User: The target is an S-protein homolog from Camellia sinensis: MKKSFIPLVILTFHLLCSTTMSGLFPSYWVYIINNLPANSNSLQVHCQSKDDDLGMRTLQTNQEFNWFFRVNLIGTTLFFCHFYWNTKDISFAVYDSRLDSYCSTALQDNYCYWSVRADGFYISNDEMTWIEINNWPS

The starting binder is an antibody Fv: VH: QVQLVQSGAEVKKPGASVKVSCKAFGYTFADYHIHWVRQAPGQGLEWVGWIRGDNGQTNYAQKFQGRVTMTRDTSISTAYMELSRLRSDDTAVYYCARQVSPIRYLDIWGQGTMVTVSS VL: DIQMTQSPSSVSASVGDRVTIACRASESIYYKLNWYQQRPGKAPQLLIYAAEKLQSGVPSRFSGSGSGTDFTLTINSLQPEDFATYYCQQEIQQSTTFGGGTKLEIK

The two are predicted to dock like this:
């Protein structure tokens, strides 16, 4: 093995590693948007993953909270949120791999917009087409 | 082509109200937020608020809360901004602009409406 | 609200120069930063979104960089039509805010 082979191997490995890491670790924005009726009580939201606690957030109507992450190699990245409004509460995953198709974009990053409404919880990747995923408990 | 066309210049006295219109062409009005941004003579851009085209929900800058009302009429693809209790420091050009998501940038701007408040 | 600070407030330059304009956010906005150009007497126009992506039809002499709190707009080989005011805007929150602007004047 000659001197030029070692530099070429290192360069090739660096390029392959960089490309592989990019393709394996998609990135996501998650937005939690309070679209509850005006003059209702505020929305309280507590979002977390195994490793990150994003804290309790108090949102007035039309206020929002967001964060950014890259998914892990084995596809087990999970963020769940606990929503409180009036006397109701519910907890569910706002991101896991089953939601990828709702959040996928043609951009560098994917987007999971959550609209919290009085009649349910809606997801969108473009804030135009909304799909109901969950509802408040009766 | 996609464009926003605003109503003409207004001259008002202090204490009056003004209502500026913004008509959308070339796209589905209900699908987008419309922002209002003003610019006093020789000054920078100041965000006033936005309105959703689909349901008419609004978000106002705190400075304007209680004085501004934004509405829309989806049947004629038109957004409105009304500013009440006008003061001389409300003299500005008022722009409407369309938000594009998911990135949320303002891609299309109206030509601006000059509102002059003088005694 | 997130405050956006632009510097310098004005800059004088000649055709052909390279100009750099800075924008700083009061807290991290990741890459959620847009740049607008406003020519005298005209409405603003989007130049750059997501810190570094050129809007369609924007000349390649414009470039953006940065993330977190510190962002830069660079104009390579300044042209006569580039003498205008430039604004940054954070879009990480729905209650968006603009920088104070940087006026680029002919020397």
């Amino acid at each position: 093995m000659k001197k030029s082979f070692i530099p070429l191997v290192i360069l090739t490995f660096h390029l392959l590693c960089s490309t592989t890491m990019s393709g394996l670790f998609p990135s996501y924005w998650v937005y939690i948007i309070n679209n509850l009726p005006a003059n209702s009580n505020s929305l309280q939201v507590h979002c977390q993953s195994k490793d990150d606690d994003l804290g309790m957030r108090t949102l007035q109507t039309n206020q929002e909270f967001n964060w950014f992450f890259r998914v892990n190699l084995i596809g087990t990245t999970l963020f769940f949120c606990h929503f409180y409004w009036n006397t109701k509460d519910i907890s569910f995953a706002v991101y896991d791999s089953r939601l990828d198709s709702y959040c996928s974009t043609a951009l560098q990053d994917n987007y999971c917009y959550w609209s919290v409404r009085a009649d349910g919880f809606y997801i969108s990747n473009d804030e135009m087409t909304w799909i109901e995923i969950n509802n408040w408990p009766s | 082509q996609v464009q926003l066309v605003q109503s003409g210049a207004e001259v008002k006295k202090p204490g009056a109200s003004v209502k500026v219109s913004c008509k959308a062409f070339g796209y589905t009005f209900a699908d987008y937020h419309i922002h209002w941004v003003r610019q006093a003579p020789g000054q920078g851009l100041e965000w006033v608020g936005w309105i959703r085209g689909d349901n008419g929900q609004t978000n106002y800058a705190q400075k304007f809360q209680g004085r501004v009302t934004m509405t829309r009429d989806t049947s004629i693809s038109t957004a409105y901004m009304e500013l009440s209790r006008l003061r001389s420091d409300d003299t500005a050009v008022y722009y409407c602009a369309r938000q594009v998501s998911p990135i949320r940038y303002l891609d299309i701007w109206g030509q601006g409406t000059m509102v002059t408040v003088s005694s | 609200d997130i405050q956006m600070t632009q510097s310098p407030s004005s800059v004088s330059a000649s055709v052909g120069d390279r100009v750099t304009i800075a924008c700083r956010a009061s807290e991290s906005i990741y890459y959620k930063l847009n740049w607008y150009q406003q020519r005298p007497g005209k409405a603003p126009q989007l130049l750059i979104y997501a810190a570094e992506k050129l809007q369609s039809g924007v000349p390649s002499r414009f470039s953006g960089s940065g993330s977190g709190t510190d962002f830069t707009l660079t104009i390579n080989s300044l042209q006569p039509e580039d003498f205008a005011t430039y604004y940054c805007q954070q879009e990480i929150q729905q209650s968006t805010t603009f920088g104070g602007g940087t006026k680029l004047e002919i020397k």

How does it sit on the target?

Reply: The structures here are models, and every effect on binding is predicted from them, not measured. Numbering is sequential along each chain.

In CDR-H3, heavy-chain P102 and I103 rest against target L107 and Y111, while heavy-chain R104 lies on target Y31 and forms salt bridges with E64 and E127. Light-chain Y30, Y31, K32 and I92 gather around target W29.

User: Does the heavy-chain I103E variant still hold onto the target as well as before?

Reply: Yes, and it is predicted to hold even better. Like isoleucine, glutamate lies against target L107 and Y111. Heavy-chain R52 gains a hydrogen bond to the target's E127 backbone, heavy-chain S101 switches from target E127 to the D126 backbone, and heavy-chain P102 shifts its packing from target Y113 to T105. The benefit may come from this resettling. The change is kept.

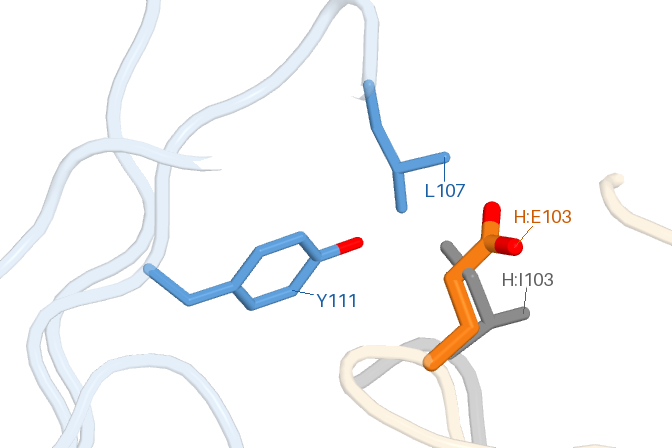
Heavy-chain I103E, with the old side chain gray, the new one orange, and target L107 and Y111 blue. Here and below, any dashes link polar atoms that lie close in one sampled model; the text goes by what most predictions agree on, which may be fewer bonds.

User: If light-chain E91L is added, is the result a stronger or weaker binder?

Reply: Far weaker, by prediction, so E91 stays. This CDR-L3 glutamate only grazes target Y31, yet with leucine the model finds no reliable placement for the antibody. So slight a contact does not explain the loss.

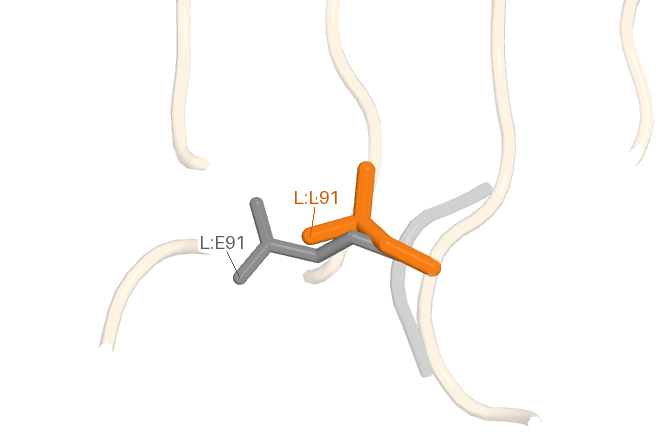
Light-chain E91L, laid onto the earlier design's pose.

User: Would heavy-chain E103F strengthen the binder's grip?

Reply: No, it weakens the predicted grip, and glutamate remains. Phenylalanine still meets target L107 but loses Y111, and neighboring heavy-chain P102 leaves target T105. A rigid ring may fit this spot less well than a flexible side chain.

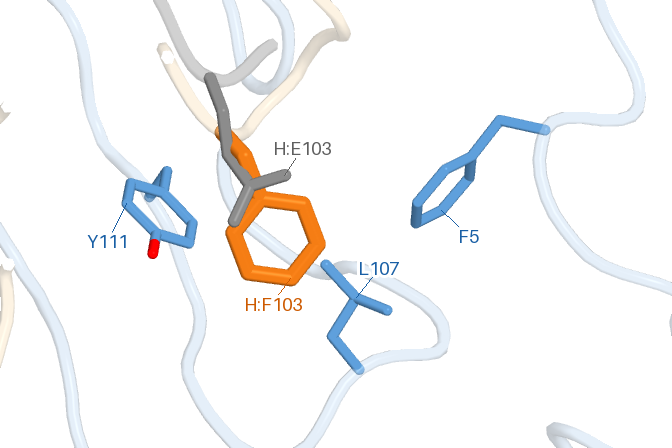
Heavy-chain E103F, with target F5, L107 and Y111.

User: Does light-chain I92G hold on as well as the best design so far?

Reply: No, it is expected to hold far less well, and is dropped. In CDR-L3, isoleucine presses against target W29 and N66, and its backbone hydrogen-bonds to N66. With glycine, the pose becomes uncertain. Removing the side chain probably costs both hydrophobic packing and loop rigidity.

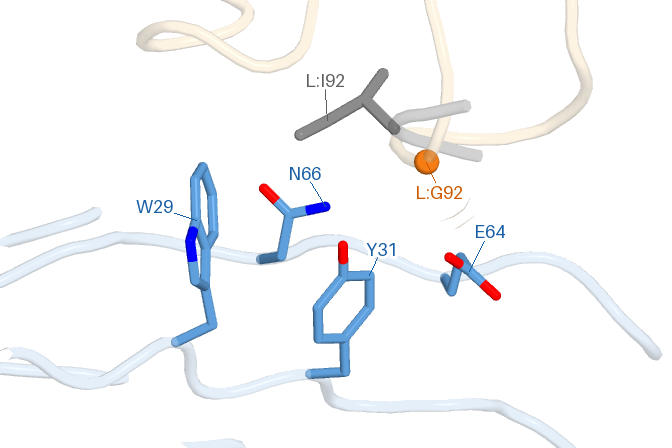
Light-chain I92G, with target W29, Y31, E64 and N66.

User: With heavy-chain A30R, would you call the binder stronger or weaker?

Reply: Stronger in the predictions, making this the best design so far. The CDR-H1 alanine just brushes target M128, and arginine has no lasting target contact. Elsewhere, heavy-chain N59 gains a hydrogen bond to target N62 as light-chain Q94 loses one to that residue's backbone. These contacts leave the gain unexplained.

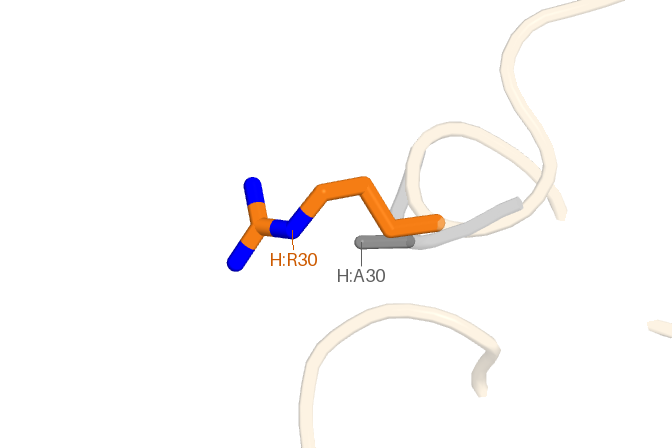
Close-up of heavy-chain A30R.

User: Would heavy-chain E103Y tighten the grip?

Reply: No, the modelled grip weakens, so E103 stays. Tyrosine keeps target L107 but gives up Y111, and heavy-chain P102 loses target T105, just as with phenylalanine. Despite new contacts elsewhere, an aromatic ring again seems a poor fit.

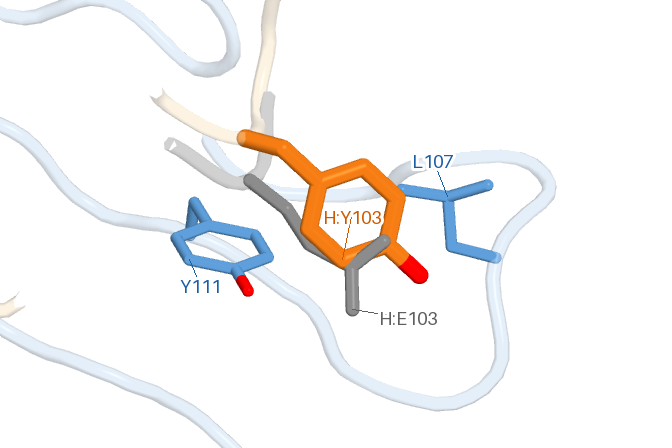
Heavy-chain E103Y, with target L107 and Y111.

User: Does the light-chain Y31N variant hold the target equally well?

Reply: No, its predicted hold is much weaker, and it is set aside. This CDR-L1 tyrosine nestles against target W29 and F68 and hydrogen-bonds to W29 and D109. Asparagine scarcely reaches W29. Although it can form hydrogen bonds, it probably lacks the length and broad ring this patch needs.

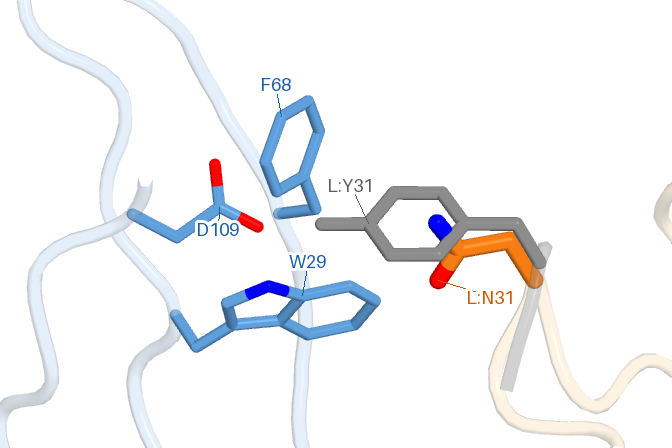
Light-chain Y31N, with target W29, F68 and D109.

User: And would light-chain Y31K give a stronger or weaker binder?

Reply: Much weaker, as computed, so tyrosine is retained. Lysine could in principle pair with target D109, but it settles on no target residue. Both replacements suggest that the ring and its hydroxyl are hard to substitute here.

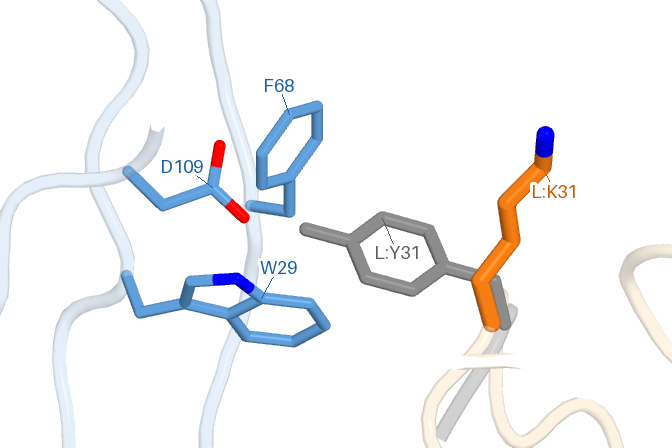
Light-chain Y31K, with target W29, F68 and D109.

User: Would heavy-chain S101L strengthen binding?

Reply: No, it greatly weakens predicted binding and is not kept. The CDR-H3 serine hydrogen-bonds to the backbone of target D126. Leucine, having no hydroxyl, leans on target M128 instead. Heavy-chain P102 also loses target T105, and heavy-chain N59 loses its bond to target N62. A small polar residue appears better suited to this target loop.

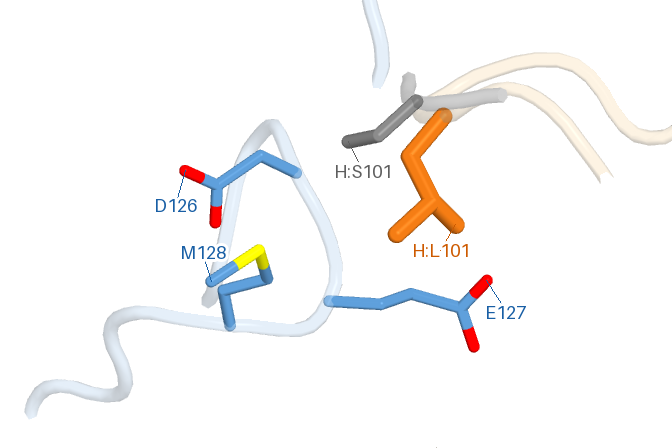
Heavy-chain S101L, with target D126, E127 and M128.

User: Does heavy-chain R52N hold on as well as the best design so far?

Reply: Yes, and better still in the model, so it carries forward. The CDR-H2 arginine hydrogen-bonds to the backbone of target E127 and M128. Asparagine instead sits against M128, while heavy-chain S101 adds packing with target D126. The shorter, neutral side chain may allow a snugger fit that outweighs the lost bonds.

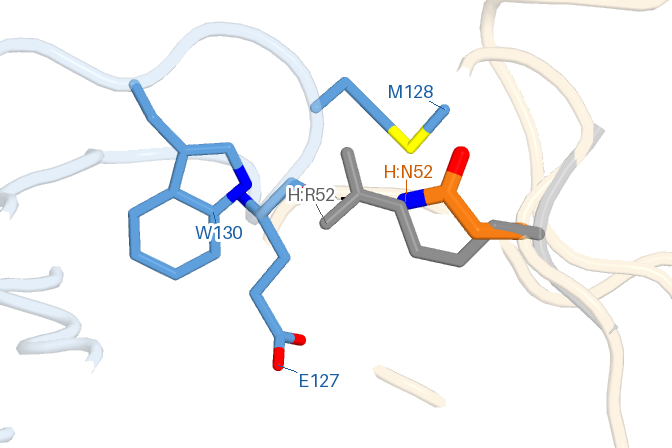
Heavy-chain R52N, with target E127, M128 and W130.

User: If heavy-chain Q99R is made, is the result stronger or weaker?

Reply: Neither; predicted binding is comparable, and Q99 stays. The CDR-H3 glutamine skims target E127, whereas arginine forms a salt bridge with it. However, heavy-chain E103 loses target Y111, and light-chain hydrogen bonds rearrange, which may cancel the benefit.

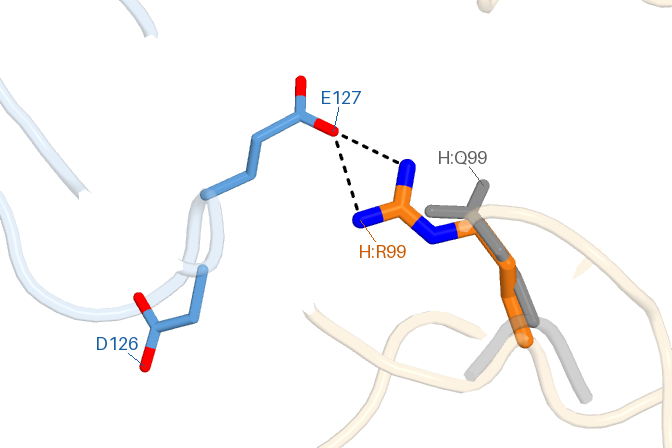
Heavy-chain Q99R, with target D126 and E127.

User: Would light-chain E91S improve the grip?

Reply: No, the computed grip is weaker, so glutamate remains. Both residues make only faint contact with target Y31. Packing shifts elsewhere, with heavy-chain P102 moving from target T105 to Y113 and heavy-chain E103 leaving target Y111. Together with the leucine result, this suggests that E91 helps organize the binding loops.

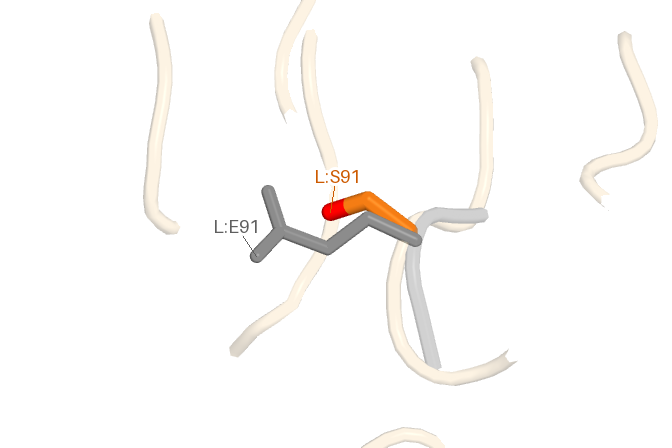
Close-up of light-chain E91S.

User: Does the heavy-chain R104F variant keep its hold on the target?

Reply: No, it is predicted to hold far less well and is discarded. Arginine lies on target Y31 and pairs with the acidic E64 and E127. Phenylalanine cannot form those salt bridges, which may be why no dependable pose emerges.

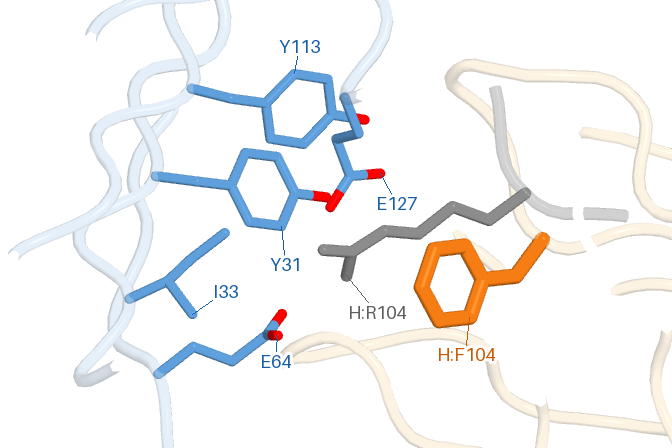
Heavy-chain R104F, laid onto the earlier design's pose, with target Y31, I33, E64, Y113 and E127.

User: Would you call heavy-chain R104K a stronger or weaker binder?

Reply: Far weaker, by prediction, so arginine stays. Lysine preserves the positive charge, yet the model cannot place this design with confidence. Spanning target E64 and E127 while resting on Y31 probably takes arginine's broad, flat guanidinium group.

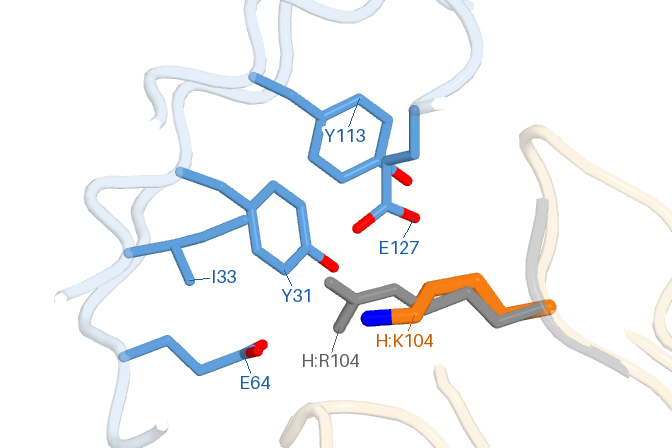
Heavy-chain R104K, laid onto the earlier design's pose, with target Y31, I33, E64, Y113 and E127.

User: Which design ranks best overall?

Reply: The one combining heavy-chain A30R, R52N and I103E, which has a confidently modelled interface and is predicted to bind far better than the start: VH: QVQLVQSGAEVKKPGASVKVSCKAFGYTFRDYHIHWVRQAPGQGLEWVGWINGDNGQTNYAQKFQGRVTMTRDTSISTAYMELSRLRSDDTAVYYCARQVSPERYLDIWGQGTMVTVSS VL: DIQMTQSPSSVSASVGDRVTIACRASESIYYKLNWYQQRPGKAPQLLIYAAEKLQSGVPSRFSGSGSGTDFTLTINSLQPEDFATYYCQQEIQQSTTFGGGTKLEIK

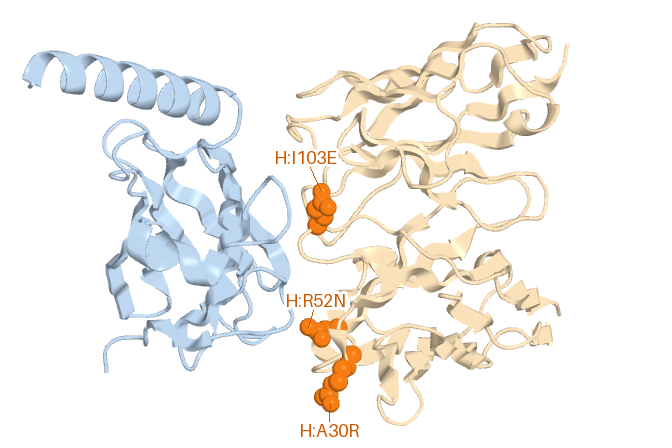
The final complex, with the target pale blue, the binder pale orange, and side chains that differ from the start as orange spheres.

User: What does this target want from a binder?

Reply: The predictions favor arginine at heavy-chain 104, bridging target E64 and E127. Around target W29, they favor tyrosine at light-chain 31 for packing and hydrogen bonds, and isoleucine at light-chain 92 for hydrophobic bulk. Along the target's D126 to M128 loop, they prefer compact polar residues, serine at heavy-chain 101 and asparagine at heavy-chain 52. Glutamate does best at heavy-chain 103, against target L107 and Y111. Light-chain E91 and heavy-chain R30 are favored too, despite little or no direct contact.

In the heavy chain, the predictions argue against aromatic rings at 103, leucine at 101, and replacing R104, even with lysine. In the light chain, they argue against losing the ring at 31, the glutamate at 91 or the side chain at 92.